Client: My target is a phasin family protein from Dyella: MTKSQAAAPNGNIQAMSELARQSLTAMSGAYAAWLQDAGKVQAETVRFLNERFEKDMDLLTQFAHCRRPEEIAALQSKAFAALVSDYARESQTLFGLLGSLSTHGIERIQKLAVPPSPR

The starting minibinder is: MSEEEEEEEEEEEAVELLIAIVAVLAKAYMKAHKELKKNPGDPKTIFRVIVLHPLLQSVLRLISSLL

The predicted pose of the binder on its target:
């Protein structure tokens, strides 16, 4: 048994090596989960930007039909209120997605932080 | 020419300039949006749209405040 003649010094080094391997595996899994959730954030951002583009083009069309300053002022006031509402809703959506990222990352790190049996 | 007529002329000139700026921003915004649809994951295109949207909104609000 030629493999068994290795002069490995003690069990503490093997235990530290096993902990390092387990930590790397869990960190890799947490990173992969984080990348999937980050992809959701990016996709939602693109969706929101496309929605805003359509509304911005519609706003420009409506401006082109205004003939009096009070029509422009009313239009801009209404458009600004809708803009603020859209951003508030989007912030809530993104906050929910970012909260999920934090929870998944914490749970994976916590699983790694469970110590071995005390001696 | 009275002071009121000079101020009105200056405001009209400012509004004309801002309208020209809107035309330039709208063209850049439409171009950036077209690129975003082609490459939705491109960070440079996402950033350009994120910047151009509030710039356009700000200029439109400024025009409204001058009218």
């Amino acid at each position: 048994m030629t493999k068994s003649q290795a002069a490995a010094p003690n069990g503490n080094i093997q235990a530290m090596s096993e902990l390092a391997r387990q930590s790397l595996t869990a960190m890799s899994g947490a990173y992969a989960a984080w990348l999937q959730d980050a992809g959701k954030v990016q996709a939602e951002t693109v969706r929101f930007l496309n929605e805003r583009f359509e509304k911005d083009m519609d706003l420009l069309t409506q401006f082109a039909h205004c003939r009096r300053p009070e029509e422009i002022a009313a239009l801009q006031s209404k458009a600004f209120a809708a803009l603020v509402s859209d951003y508030a809703r989007e912030s809530q959506t993104l906050f929910g997605l970012l909260g999920s990222l934090s929870t998944h990352g914490i749970e994976r790190i916590q699983k790694l932080a469970v110590p071995p049996s005390p001696r | 020419m009275s002071e009121e007529e000079e101020e009105e002329e200056e405001e009209e000139e400012a509004v004309e300039l801002l309208i020209a700026i809107v035309a330039v921003l709208a063209k850049a915004y439409m171009k950036a949006h077209k690129e975003l649809k082609k490459n939705p994951g491109d960070p440079k295109t996402i950033f350009r749209v994120i910047v151009l949207h509030p710039l356009l909104q700000s200029v439109l609000r400024l025009i409204s405040s001058l009218l």

Consultant: Whatever I say about binding comes from predicted structures, with no laboratory measurement behind it.

Client: What does L36->F/L60->A do to the binder?

Consultant: It ranks far lower, and no reliable placement emerges. The binder's L36 originally rests against the target's V46 and L49, and its L60 against the target's L60 and F63. Phenylalanine may crowd one greasy patch while alanine underfills the other, but their effects can't be separated.

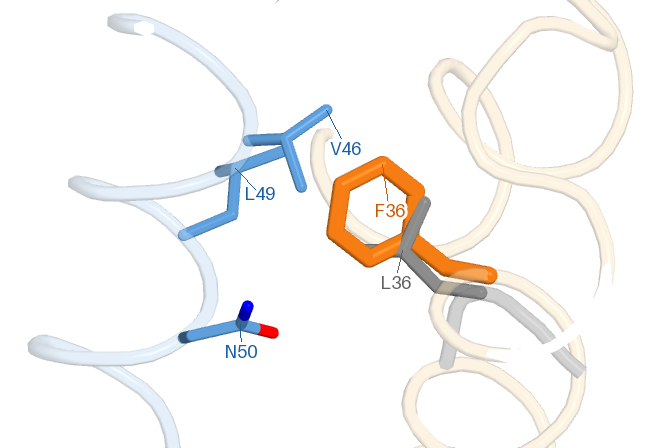
L36->F, overlaid on the earlier pose near target V46, L49 and N50, with the old side chain gray, the new one orange and target residues blue. The close-ups each come from a single predicted structure, whose polar contacts are dashed; some don't hold up in repeat predictions, and the text doesn't count them.

Client: Starting again from the original, what about Y29->R/H53->R?

Consultant: Predicted binding is much weaker, with no dependable pose. Binder Y29 lies against target F53, D56 and M57, and binder H53 against target R52 and Y87. Both rings hydrogen-bond to target D56, and H53 also to Y87. Arginine might seem a natural partner for that aspartate, but it gives up the ring shapes and could be repelled by R52.

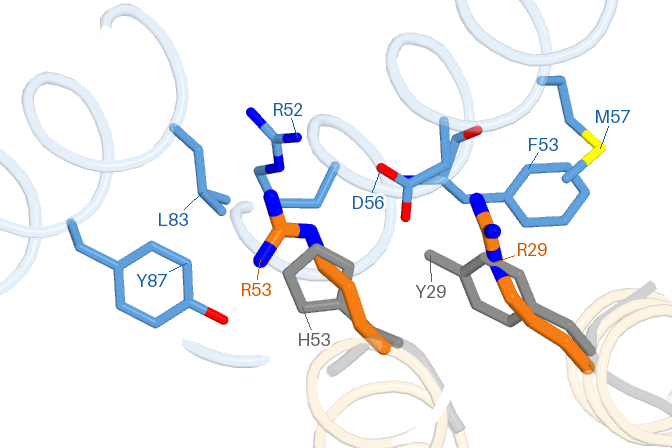
Y29->R/H53->R, overlaid on the earlier pose, with target R52, F53, D56, M57 and Y87.

Client: And Y29->L/H33->F/V49->M?

Consultant: This also ranks far below the baseline, and its placement is uncertain. The new side chains can't supply the hydrogen bonds from binder Y29 to target D56 or from binder H33 to target N50. Methionine also adds bulk where binder V49 meets target L49. Any of these could contribute.

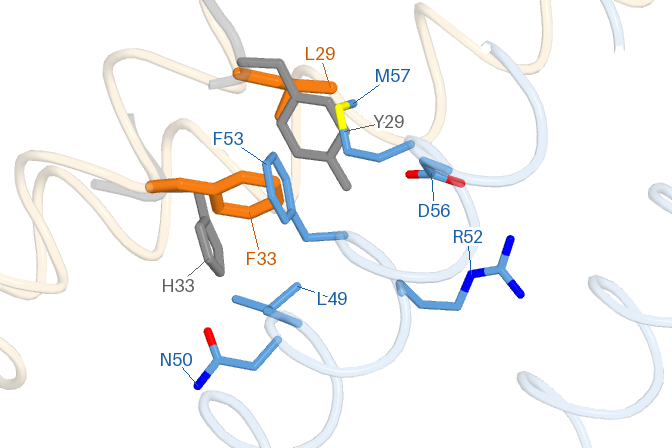
Y29->L/H33->F, overlaid on the earlier pose, around target N50, F53, D56 and M57.

Client: What happens with L67->D alone?

Consultant: The design is predicted to bind much more weakly and has no convincing pose. L67, the binder's last residue, leans on the target's I72. A short, charged aspartate probably makes a poor cover for that hydrocarbon side chain.

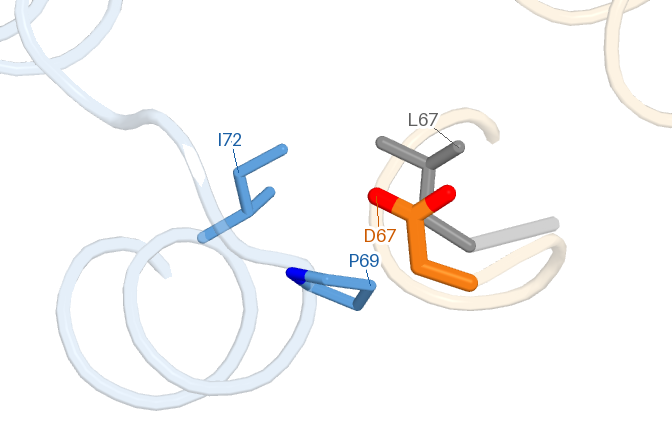
L67->D beside target P69 and I72.

Client: How does V22->A/I50->L fare?

Consultant: It ranks lower. Binder V22 only grazes target L60, and alanine makes no lasting contact. Leucine at 50 still meets target L49, as isoleucine does. However, binder L56 loses target L60, and binder L60 loses target L60 and F63. The pair may shift how the helices sit. The original remains the baseline.

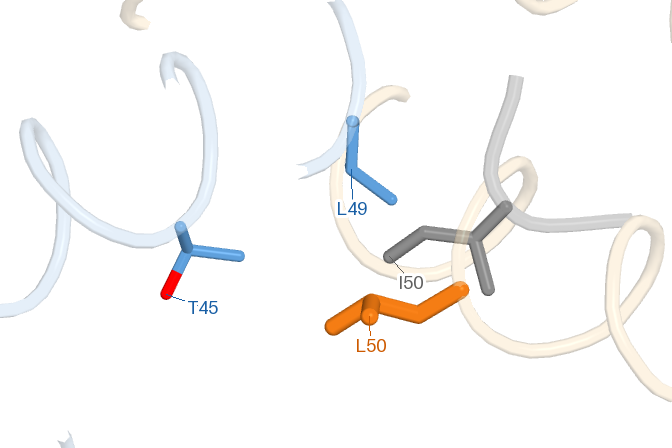
I50->L near target T45 and L49.

Client: What about R61->N?

Consultant: That is predicted to bind more tightly. The binder's arginine lies along target Q76 and F80, whereas asparagine keeps the F80 contact and hydrogen-bonds to Q76. Binder Q57 gains a bond to Q76 too, although binder L56 loses touch with target L60. A short amide seems better sized to pair with this glutamine. The swap joins the baseline.

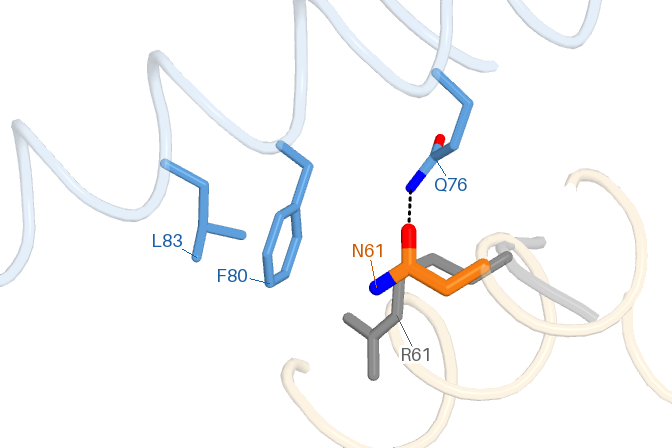
R61->N with target Q76, F80 and L83.

Client: With N61 in place, what does I46->Q do?

Consultant: The ranking drops sharply, and the binder can't be placed with confidence. Its I46 normally nestles against target Q42 and V46. Glutamine is more polar and flexible, so I infer that this spot favors a compact hydrophobic side chain.

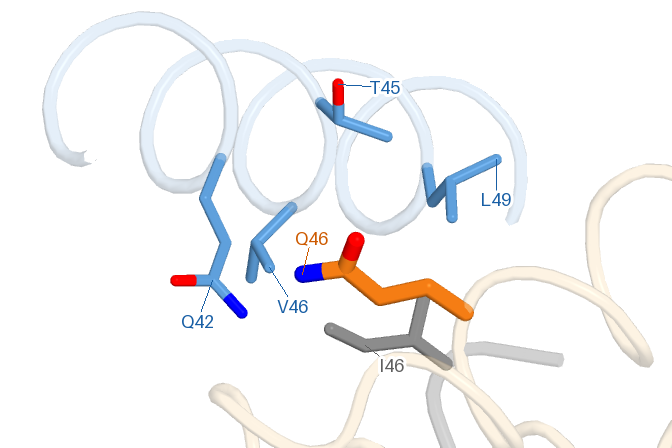
I46->Q among target Q42, T45, V46 and L49.

Client: And V22->E?

Consultant: Much weaker binding is predicted. Valine just brushes target L60, and glutamate finds no consistent partner. Further away, binder Y29 loses its close fit against target D56 and M57, and binder L36 loses target V46, while binder H33 settles against target N50. So small a local contact doesn't explain the drop, though valine might help position the binder's helices.

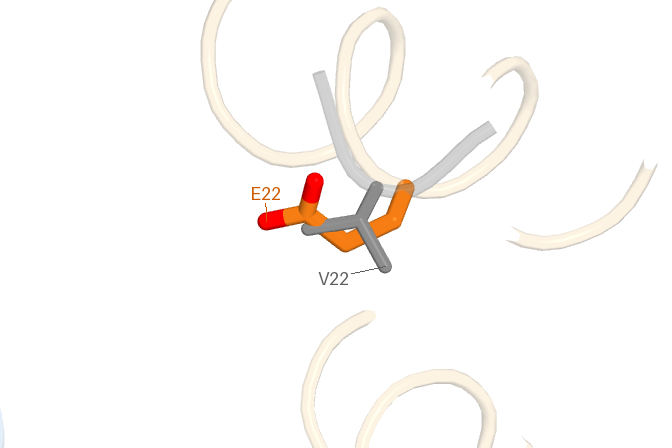
V22->E, with the old binder overlaid on the new pose and no target residue near enough to draw.

Client: What comes of Y29->M/Q57->H?

Consultant: The pair ranks higher and becomes the baseline. Binder H57 keeps glutamine's hydrogen bonds to target D56 and Q76 and its contact with L83, and adds A79 and F80. Histidine plausibly suits this mixed surface by offering polar nitrogens on a flat ring.

Binder M29 keeps only target F53 from tyrosine's contacts. Elsewhere, the backbone of binder I50 bonds to target Y87, and binder H53 presses against target F53 and D56, while some contacts with target M57 and V46 disappear. Neither swap can take the credit alone.

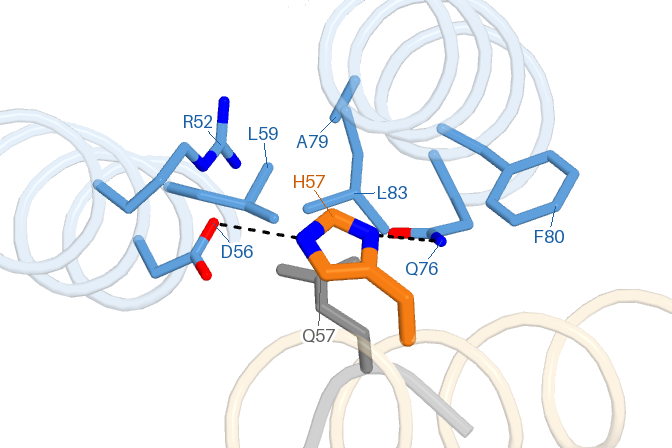
Q57->H amid target D56, Q76, A79, F80 and L83.

Client: How about A28->K/H33->Q/D42->N?

Consultant: It ranks about level, so the baseline stays. Binder positions 28 and 42 make no sustained target contact before or after. Binder H33 touches target L49 and F53 here, and glutamine keeps F53 while trading L49 for a hydrogen bond to target N50. Binder L67 also slips off target P69. The gains and losses may simply cancel.

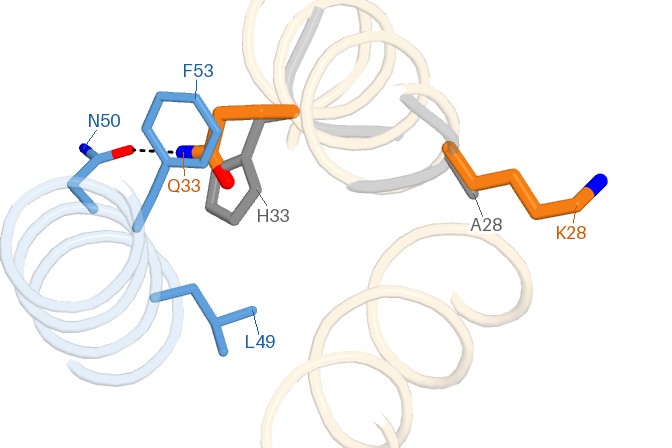
A28->K/H33->Q, shown with target L49, N50 and F53.

Client: What does L60->K do?

Consultant: It is predicted to bind far more weakly, with no trustworthy placement. In the baseline, binder L60 sits against target F63 and Q76. Lysine would likely bury a charge beside the phenylalanine. Together with the earlier alanine round, this suggests a need for a sizeable nonpolar side chain.

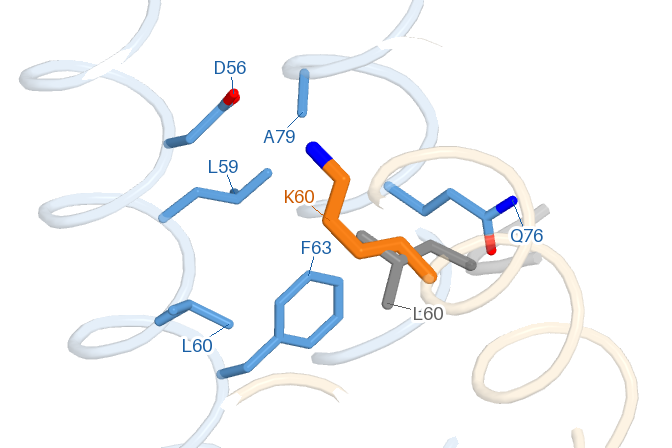
L60->K near target L59, L60, F63 and Q76.

Client: And M29->R/G41->N?

Consultant: That ranks far lower, again without a settled pose. Binder M29 rests on target F53, while G41, in the binder's loop, skims target Q42. Both variants with arginine at 29 fare badly, which hints that charge is unwelcome there. Each includes another swap, though, and replacing glycine could strain the loop.

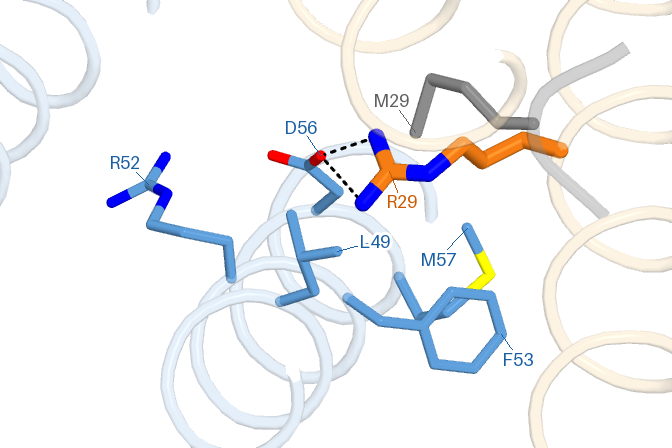
M29->R with target R52, F53, D56 and M57.

Client: What about I19->R/M30->I/V49->N?

Consultant: Tighter binding is predicted, and all three swaps carry forward. Binder M30 touches only target F53 in the baseline, whereas isoleucine reaches M57 as well, perhaps filling that hydrophobic patch better. Binder R19 lightly brushes target F63 and I72, where isoleucine has no regular contact. Binder N49 meets target L49 just as valine does, and binder L60 gains target L59. Which swap matters most is unresolved.

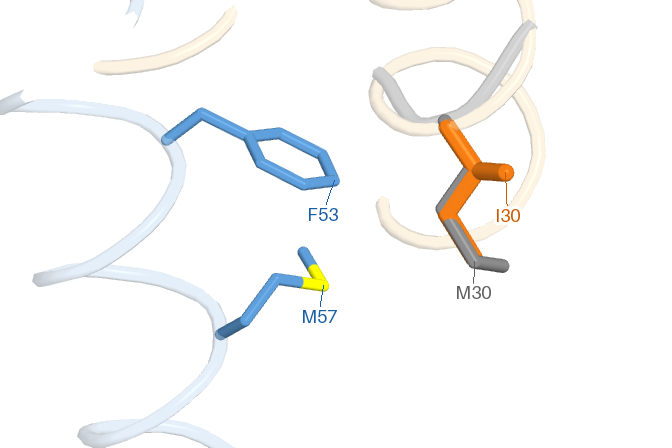
M30->I beside target F53 and M57.

Client: How does L36->M/H53->Q compare with that baseline?

Consultant: It ranks lower. Methionine at 36 preserves the contact with target L49. Binder H53 fits against target R52, F53 and D56 and hydrogen-bonds to D56, but glutamine retains only R52 and bonds to target Y87 instead. Binder I50 and P54 lose their links to Y87, and binder H57 loses target F80. New contacts, including a backbone bond from binder P40 to target Q42, apparently don't compensate. I suspect the missing histidine ring, though that swap isn't isolated.

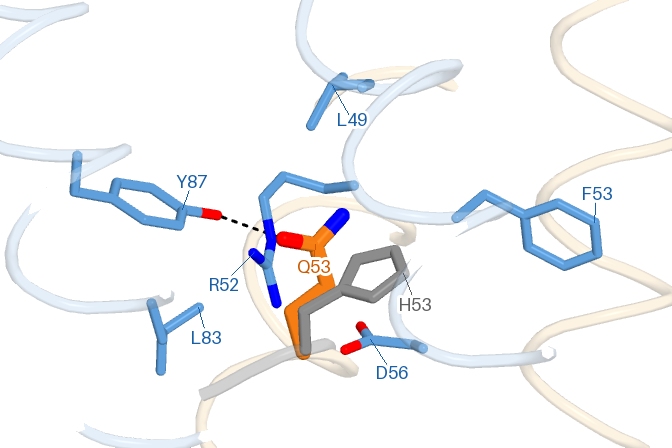
H53->Q surrounded by target R52, F53, D56 and Y87.

Client: What about V22->R/P54->W?

Consultant: The design is predicted to bind more weakly. Binder R22 reaches target L60 and A64, beyond valine's faint touch on L60. Binder W54 spreads over target F80, L83 and Y87, where proline meets only Y87. Yet binder I50 loses target L49 and its backbone bond to Y87, and binder H57 loses its bond to target Q76. The added bulk may pry those interactions apart despite making new contacts.

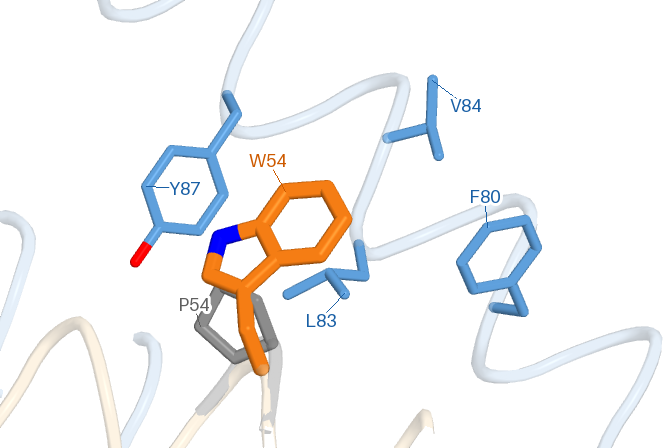
P54->W against target F80, L83, V84 and Y87.

Client: And N61->R/S64->P?

Consultant: It falls lower in the ranking. Arginine at 61 again lies along target Q76 and F80, and the hydrogen bonds to Q76 from binder positions 61 and 57 both vanish, mirroring the earlier round. Proline sits more snugly against target I72 and A73 than serine does, but it may distort the helix. Binder L60 also loses target Q76, and binder L67 loses target I72.

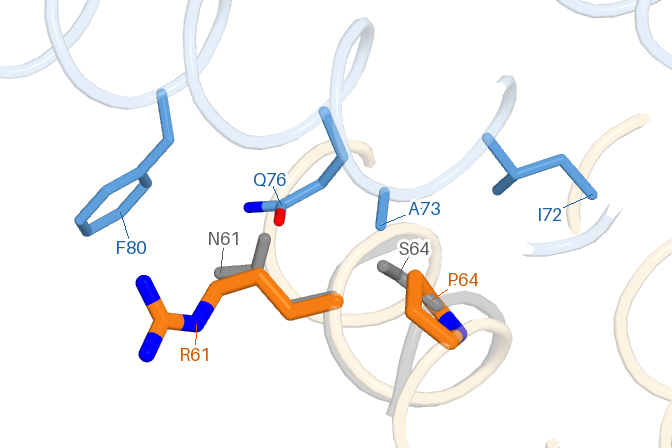
N61->R/S64->P near target I72, A73, Q76 and F80.

Client: Which design comes out best overall?

Consultant: The one combining I19->R/Y29->M/M30->I/V49->N/Q57->H/R61->N. It ranks far above the start, and its interface is predicted with confidence. Its sequence is: MSEEEEEEEEEEEAVELLRAIVAVLAKAMIKAHKELKKNPGDPKTIFRNIVLHPLLHSVLNLISSLL

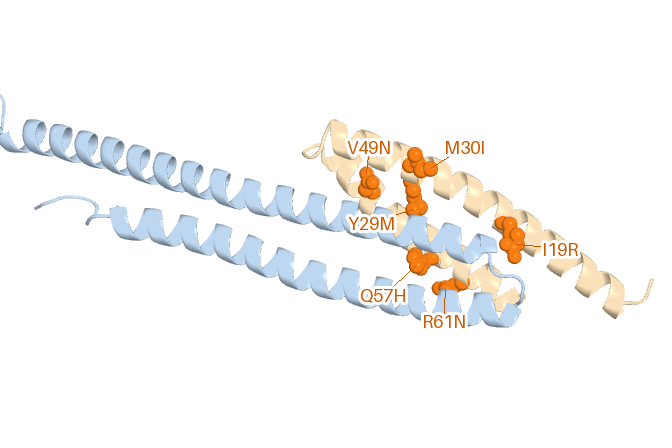
The whole final complex, with the target pale blue, the binder pale orange and side chains that differ from the start as orange spheres.

Client: So what does this target want from a binder?

Consultant: The predictions favor hydrophobic cover along its helices, with well-sized polar groups at D56 and Q76. Binder H53 and H57 hydrogen-bond to target D56, and binder H57 and N61 to target Q76. Both histidine rings also nestle against neighboring side chains, while the backbone of binder I50 bonds to target Y87.

Around that center, the preferred design has binder M29 and I30 on the target's F53 and M57 patch, binder L36 and I50 on target L49, binder L60 on target L59 and F63, and binder L67 on target P69 and I72. Binder position 33 appears to accept histidine or glutamine near target N50 and F53.

Single swaps argue against charge at binder positions 60 and 67, glutamate at 22, glutamine at 46 and arginine at 61. Combined swaps give weaker warnings about arginine at 29, replacing H53, tryptophan at 54 and proline at 64. Extra contact is not expected to help when it costs the hydrogen bonds at the center.